# Designing a minibinder for a HEAT repeat protein

A methionine, with its long, flexible, nonpolar side chain, sits near the start of a helix in the site we are studying. The target is a HEAT repeat domain-containing protein from Psychrosphaera haliotis, possibly a single domain of it, and the binder is a helical protein of 68 residues. All structures and outcomes here are computed predictions, not measurements.

Target sequence: MNDFMRTPDSSEIIRQPKIELDSETKNHLLSLTSANNSSMRSLAVRNLQFYPEHLDVLLALIKTESEEVVINEVRNSLLALHKIDSMKDVIEHELQKLADKYSDDADITRFCGELLNNINN

Starting binder: MLTEKEKEELEKMAELAKAFYKEFIKLGLEEIALYNFTDIMKELKKVAKGKNIEDFEKYFKKVFKEIQ

Computed backbone of the complex, before any changes:
Amino acid sequence: MNDFMRTPDSSEIIRQPKIELDSETKNHLLSLTSANNSSMRSLAVRNLQFYPEHLDVLLALIKTESEEVVINEVRNSLLALHKIDSMKDVIEHELQKLADKYSDDADITRFCGELLNNINN
Amino acid sequence: MLTEKEKEELEKMAELAKAFYKEFIKLGLEEIALYNFTDIMKELKKVAKGKNIEDFEKYFKKVFKEIQ
Repeated sequence: MNDFMRTPDSSEIIRQPKIELDSETKNHLLSLTSANNSSMRSLAVRNLQFYPEHLDVLLALIKTESEEVVINEVRNSLLALHKIDSMKDVIEHELQKLADKYSDDADITRFCGELLNNINN
Repeated sequence: MLTEKEKEELEKMAELAKAFYKEFIKLGLEEIALYNFTDIMKELKKVAKGKNIEDFEKYFKKVFKEIQ
């Protein structure tokens, strides 16, 4: 969980806040997920927690990202999206699908397995 | 000295931070808006440290004024 964000009041039943960016700003967000600087990538990835429609970007990063600070933000954003009721099944399914498809990749299977275990506890 | 690519990435992130601040304010989430903005700017300070960027305190104040 991204612990620098204020936790919403449990009584609110509030999904993630709807952050509507214009197209230019959204392009900045998306381009920064592939920035050269890993701190910039991690900040961009952290903000994907507000965009279920960009789940595919997070899933792709599981396969390609090597910097631990960014991998941690991928995990945190997936956990945040998983709190959204309509996203629970699709995220669990996609993580299992990646683990199955890349069963010979220890890094991918560890990430997906640990995340699925965390979600189910 | 920051490369041109690094300057572009910093500027994009600053624009993103301003956009998120404004959107959080529109949603009535003022504490989250300030927390998120401040946290992003702290990370930008780390990236710029030792890279001969202008006085970061002046840069932060400039960006913060643009969201007031």

That methionine, the target's Met40, meets binder Leu10, Met13, Leu44 and Val47. The binder's first helix also runs past the target's Leu32 and Leu29 toward Ile19 and Phe50, while its second helix faces the target's Leu43 and Arg46. Each round mutates the binder, starting from the best design so far.

## Round 1: L16A/E23L

With L16A/E23L, the modelled interaction gets much weaker. Both positions lie in the binder's first helix, where Leu16 rests against the target's Leu29 and Glu23 against its Ile19 and Glu20. The variant has no reliable placement, so its contacts are unknown. Alanine may leave a gap beside Leu29, but E23L could also be responsible.

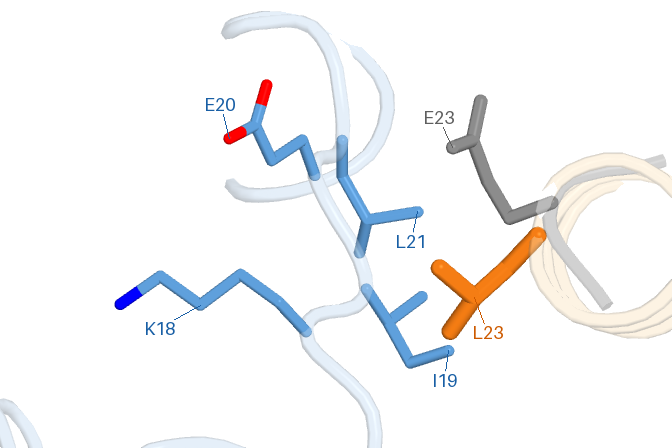
E23L laid onto the earlier pose near target Lys18, Ile19, Glu20 and Leu21, with the old side chain gray, the new one orange and target residues blue. These views use one predicted model apiece and draw its polar contacts as dashes; the text counts only contacts that most of the models share.

## Round 2: L16D/I32S

L16D/I32S makes the modelled interaction far weaker, and the binding position is again uncertain. Aspartate would bring a charge up to the target's nonpolar Leu29, a plausible cost. Binder Ile32, in the second helix, only grazes the target's Met5, though serine there might disturb the binder's own fold.

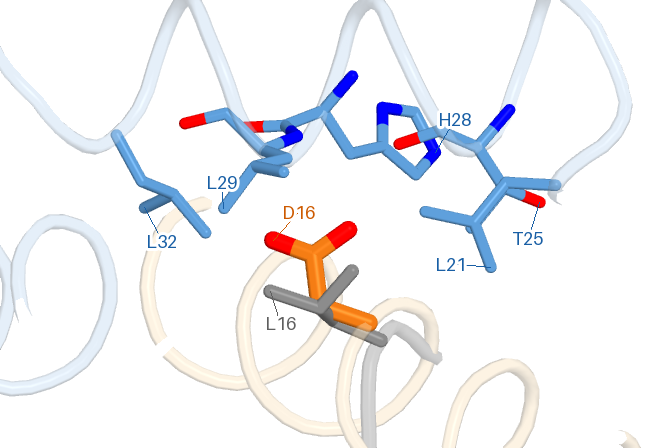
L16D laid onto the earlier pose, with target Leu21, Thr25, His28, Leu29 and Leu32.

## Round 3: Y35K/D39G

After Y35K/D39G, the modelled interaction is essentially unchanged. In the second helix, binder Tyr35 lies against the target's Phe4 and Met5 and hydrogen bonds to the Phe4 backbone, while Asp39 forms a salt bridge with the target's Arg46. Neither replacement keeps a lasting contact. These interactions therefore seem dispensable, perhaps because water competes well for the polar groups. The starting design remains our reference.

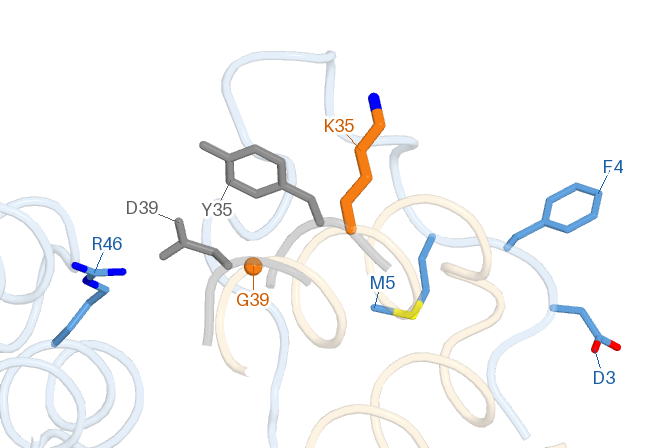
Y35K and D39G with target Asp3, Phe4, Met5 and Arg46.

## Round 4: E9S/D39S

E9S/D39S weakens the modelled interaction and leaves the pose in doubt. Binder Glu9, in the first helix, reaches the target's Leu32, Ala35 and Asn36 and hydrogen bonds to the Asn36 backbone. Serine is probably too short to do all this. Since round 3 tolerates losing the Asp39 salt bridge, E9S is the likelier cause.

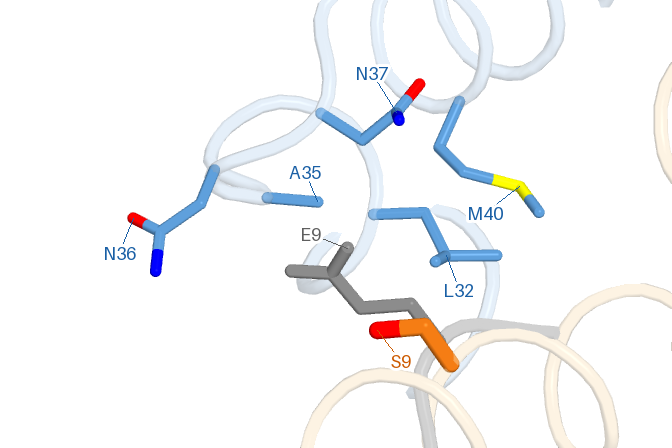
E9S with target Leu32, Ala35, Asn36, Asn37 and Met40.

## Round 5: K5S/E9R/L16F/E23I

The modelled interaction weakens sharply with K5S/E9R/L16F/E23I. These first-helix mutations shorten Lys5 beside the target's Asn36, reverse the charge of Glu9, put a ring next to the target's Leu29 and remove the charge beside its Ile19 and Glu20. Crowding by Phe16 is conceivable, but without a trustworthy pose we cannot apportion the loss.

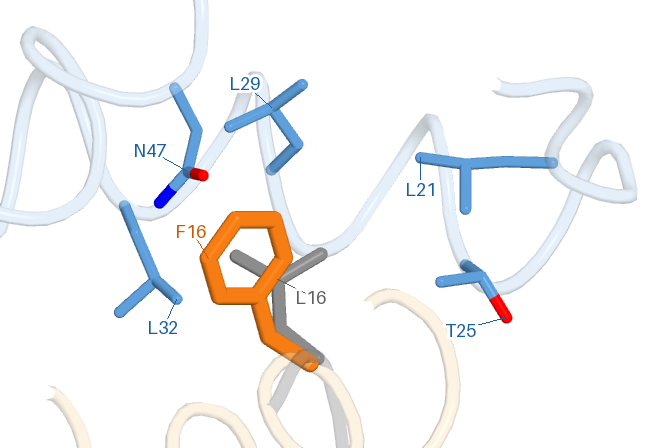
L16F laid onto the earlier pose, with target Leu21, Thr25, Leu29, Leu32 and Asn47.

## Round 6: K12N/F20I/I32Q/D39L

K12N/F20I/I32Q/D39L gives a weaker modelled interaction, with no dependable binding position. Binder Phe20, in the first helix, nestles among the target's Ile19, Leu21, Asn47, Phe50 and Tyr51, and isoleucine may fill this space less well than a flat ring. However, Lys12 is also shortened beside the target's His28 and Leu32, Ile32 turns polar, and Leu39 cannot form a salt bridge.

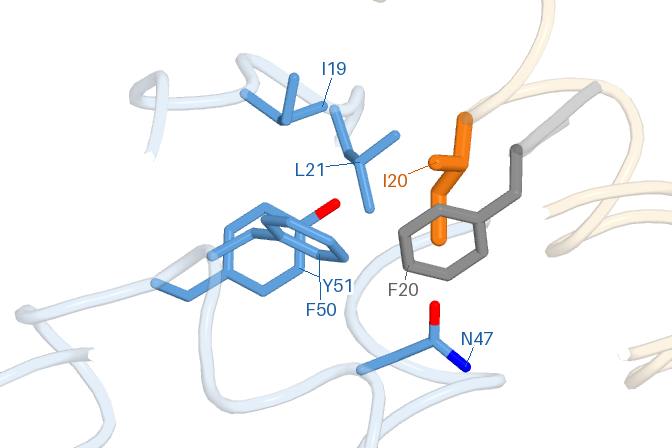
F20I with target Ile19, Leu21, Asn47, Phe50 and Tyr51.

## Round 7: A19K/F24Q

With A19K/F24Q, both in the first helix, the modelled interaction is weaker. Binder Phe24 covers the target's Met5, Pro17, Ile19 and Phe50, a nonpolar patch that probably suits glutamine poorly. Binder Ala19 only brushes the target's Leu21 and Thr25, and lysine adds bulk there. The variant's placement is too uncertain to separate these effects.

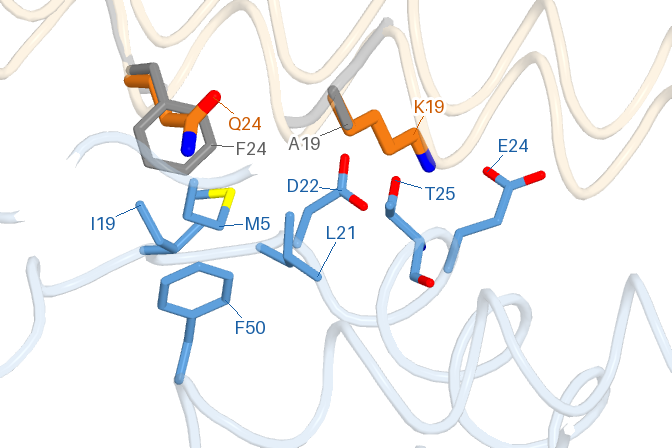
F24Q and A19K laid onto the earlier pose, with target residues including Met5, Ile19, Leu21, Thr25 and Phe50.

## Round 8: L27V/I40R

L27V/I40R leaves the modelled interaction weaker and the pose unresolved. Binder Leu27, at the end of the first helix, touches the target's Pro17, which valine may struggle to reach. Binder Ile40, in the second helix, leans on the target's Leu43, where a long, charged arginine may fit badly. None of the mutations up to here is kept.

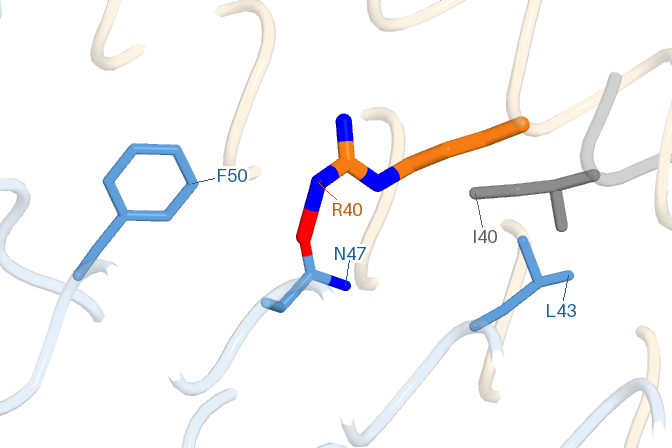
I40R with target Leu43, Asn47 and Phe50.

## Round 9: L16V/E43V

With L16V/E43V, the modelled interaction gets much stronger. Binder Val16 keeps the old leucine's contact with the target's Leu29 and also meets His28. In the second helix, Val43 touches the target's Leu43 as the glutamate did, but with an uncharged, nonpolar side chain. Valine may be well sized for position 16, and removing a charge beside a leucine is chemically sensible, though neither mutation is tested alone. This becomes the best design so far.

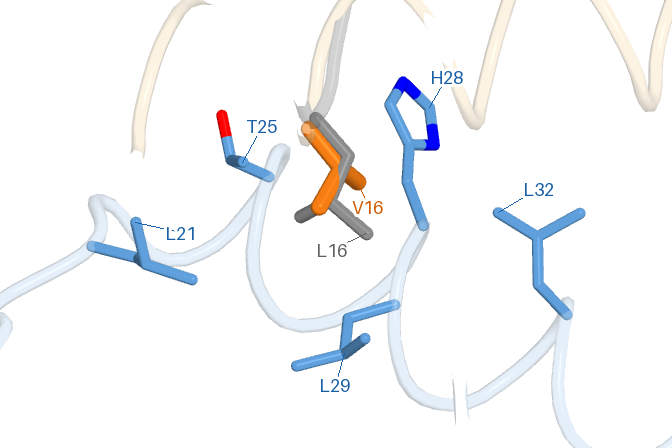
L16V with target Leu21, Thr25, His28, Leu29 and Leu32.

## Round 10: K5Q/I40T

K5Q/I40T strengthens the modelled interaction. Binder Lys5 simply lies against the target's Asn36, whereas Gln5 hydrogen bonds to it, as amides readily do. Thr40 makes only a glancing contact with the target's Leu43, less than isoleucine makes. Position 40 thus appears to accept a small polar residue, though the gain belongs to the pair. Both mutations are carried forward.

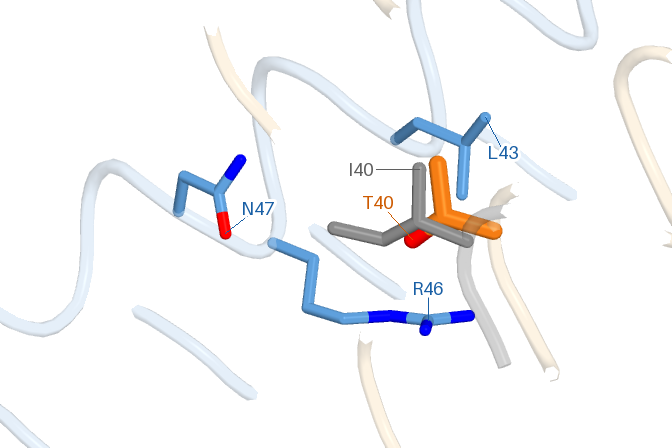
I40T with target Leu43, Arg46 and Asn47.

## Round 11: F20Y/K22F/N36Q/I67V

F20Y/K22F/N36Q/I67V produces a far weaker modelled interaction. Binder Tyr20 keeps the phenylalanine's neighbours and adds hydrogen bonds to the target's Tyr51 and the backbone of Asn47. Binder positions 22, 36 and 67, one in each helix, have no stable target contact before or after, while Leu27 loses the target's Pro17. The contacts do not explain so large a drop. Burying a hydroxyl may be costly, or the other mutations may alter the binder's shape.

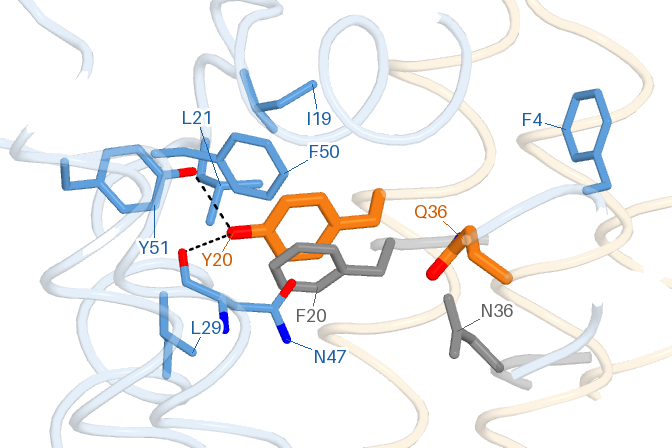
F20Y and N36Q with target residues including Ile19, Leu21, Asn47, Phe50 and Tyr51.

## Round 12: K12Q/I32M

K12Q/I32M leaves the modelled interaction about the same. Binder Gln12 lies along the target's His28 and Leu32 just as lysine does, suggesting that reach matters more here than positive charge. Ile32 by now touches the target's Phe4, and Met32 gives up that contact with no evident cost. Neither mutation is adopted.

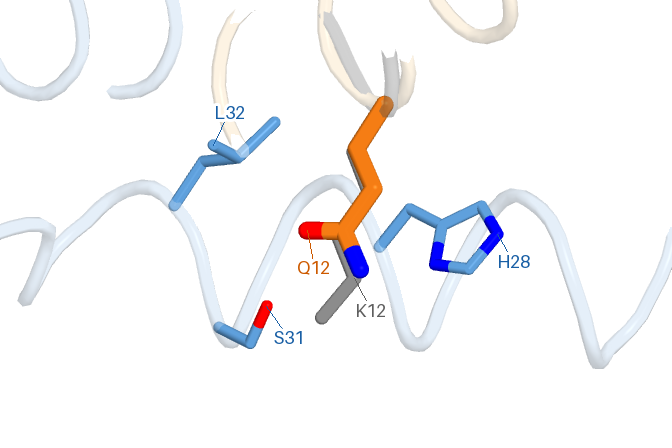
K12Q with target His28, Ser31 and Leu32.

## Round 13: L27Q/N36H/G50E/E54K

The modelled interaction grows stronger with L27Q/N36H/G50E/E54K. Binder Gln27 keeps leucine's contact with the target's Pro17, extends to Lys18 and hydrogen bonds to its backbone. Binder Phe24 also regains contact with Pro17. In the second helix, His36 hydrogen bonds to the target's Asn47, where the asparagine had no steady partner. Binder positions 50 and 54, in that helix and the following loop, have no lasting target contact either way. The new hydrogen bonds plausibly contribute, and all four mutations join the best design so far.

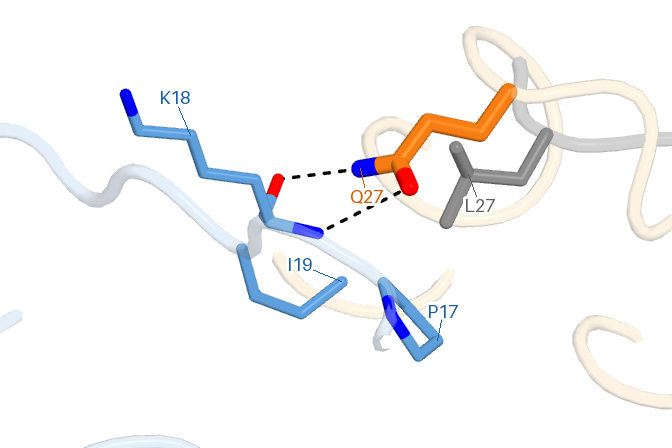
L27Q with target Pro17, Lys18 and Ile19.

## Round 14: E11K/Y21H

E11K/Y21H makes no appreciable difference to the modelled interaction. Neither first-helix position engages the target steadily before or after, which probably explains why even a charge reversal is tolerated. The mutations are not kept.

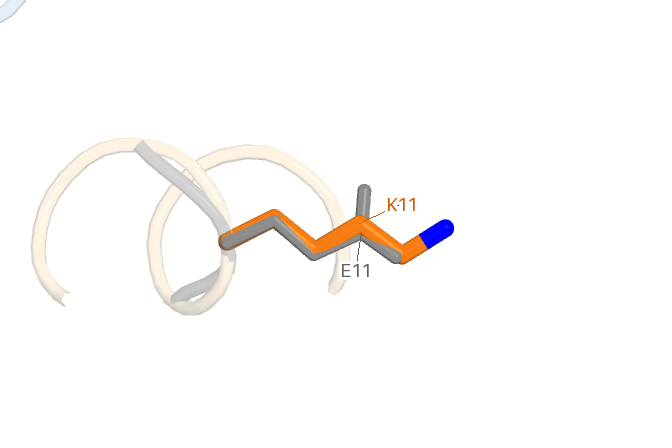
E11K, with no target residue close enough to be drawn.

## Round 15: L10A/L29E

Under L10A/L29E, the modelled interaction gets weaker. Binder Ala10 still touches the target's Met40, but offers less nonpolar surface than leucine. In the loop after the first helix, binder Leu29 rests on the target's Pro17, a contact that Glu29 loses. Binder Leu44 newly meets the target's Leu43, apparently without making up the difference. Either mutation could be responsible, and both are dropped.

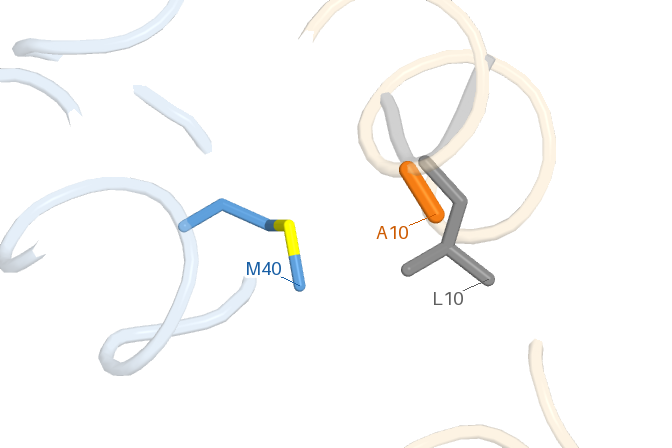
L10A with target Met40.

## Round 16: K12D/M13K/L29M/V43I

K12D/M13K/L29M/V43I weakens the modelled interaction greatly. Binder Met13 sits among the target's Leu32, Met40, Leu43 and Ala44. Lys13 loses Ala44 and, despite a hydrogen bond to the Leu43 backbone, brings a charge into a nonpolar pocket, a likely penalty. The short Asp12 keeps the target's His28 but loses Leu32. Binder Met29 and Ile43 preserve their predecessors' contacts with the target's Pro17 and Leu43.

Elsewhere, binder Val16 gains the target's Thr25, but Glu9 lets go of Asn36 and its hydrogen bonds to the Asn36 and Asn37 backbones. This suggests a shift of the first helix. The variant is set aside.

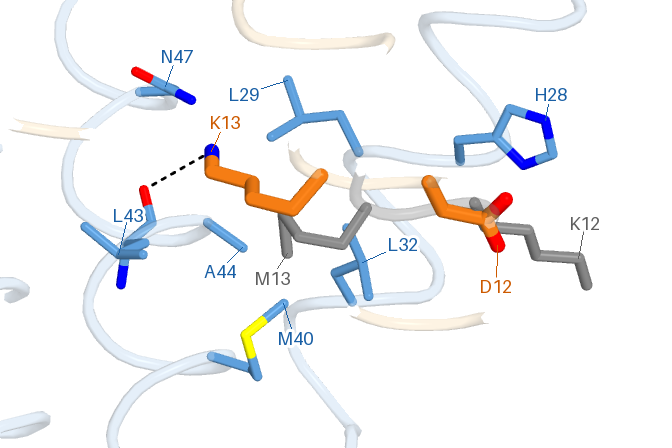
M13K and K12D with target residues including His28, Leu32, Met40, Leu43 and Ala44.

## The final design

The best design overall comes from round 13 and carries K5Q/L16V/L27Q/N36H/I40T/E43V/G50E/E54K. Its modelled interaction is much stronger than the starting design's, and its interface is predicted with confidence. In this model, binder Thr40 hydrogen bonds to the target's Arg46, while the Gln5 hydrogen bond from round 10 is no longer seen.

Final binder: MLTEQEKEELEKMAEVAKAFYKEFIKQGLEEIALYHFTDTMKVLKKVAKEKNIKDFEKYFKKVFKEIQ

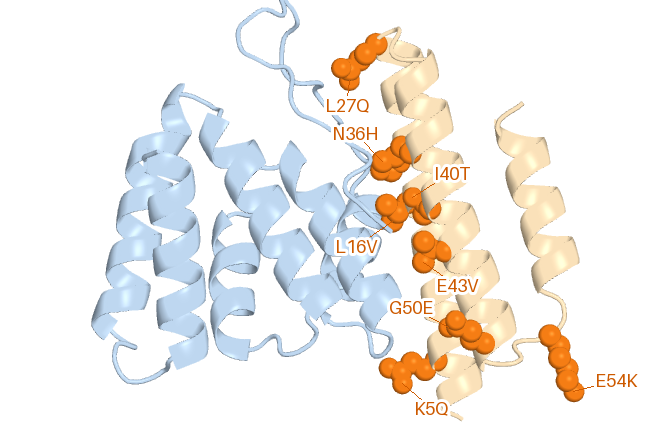
The whole final complex, with the target pale blue, the binder pale orange and side chains that differ from the start as orange spheres.

## What this target wants from a binder

Every round combines mutations, so preferences at single positions are inferences. The predictions favor a nonpolar core, with binder Leu10, Met13, Leu44 and Val47 around the target's Met40, and compact valines at 16 and 43 against the target's Leu29 and Leu43. They also favor phenylalanines at binder positions 20 and 24, over the target's Ile19 and Phe50, and a nonpolar residue at 29 beside its Pro17.

Around that core, they favor polar side chains that reach a partner: binder Glu9 and Gln27 to the target's loop backbones, His36 to its Asn47 and the small Thr40 to its Arg46. Position 12 accepts lysine or glutamine, while the contacts of binder Ile32, Tyr35 and Asp39 appear optional.

The predictions argue against charges at binder positions 13, 16, 29 and 40, against shortening 9, 10 or 12, and against replacing either interface phenylalanine. Extra hydrogen bonds are not enough on their own: the variants that add them within nonpolar pockets, at 13 and 20, both have much weaker modelled interactions.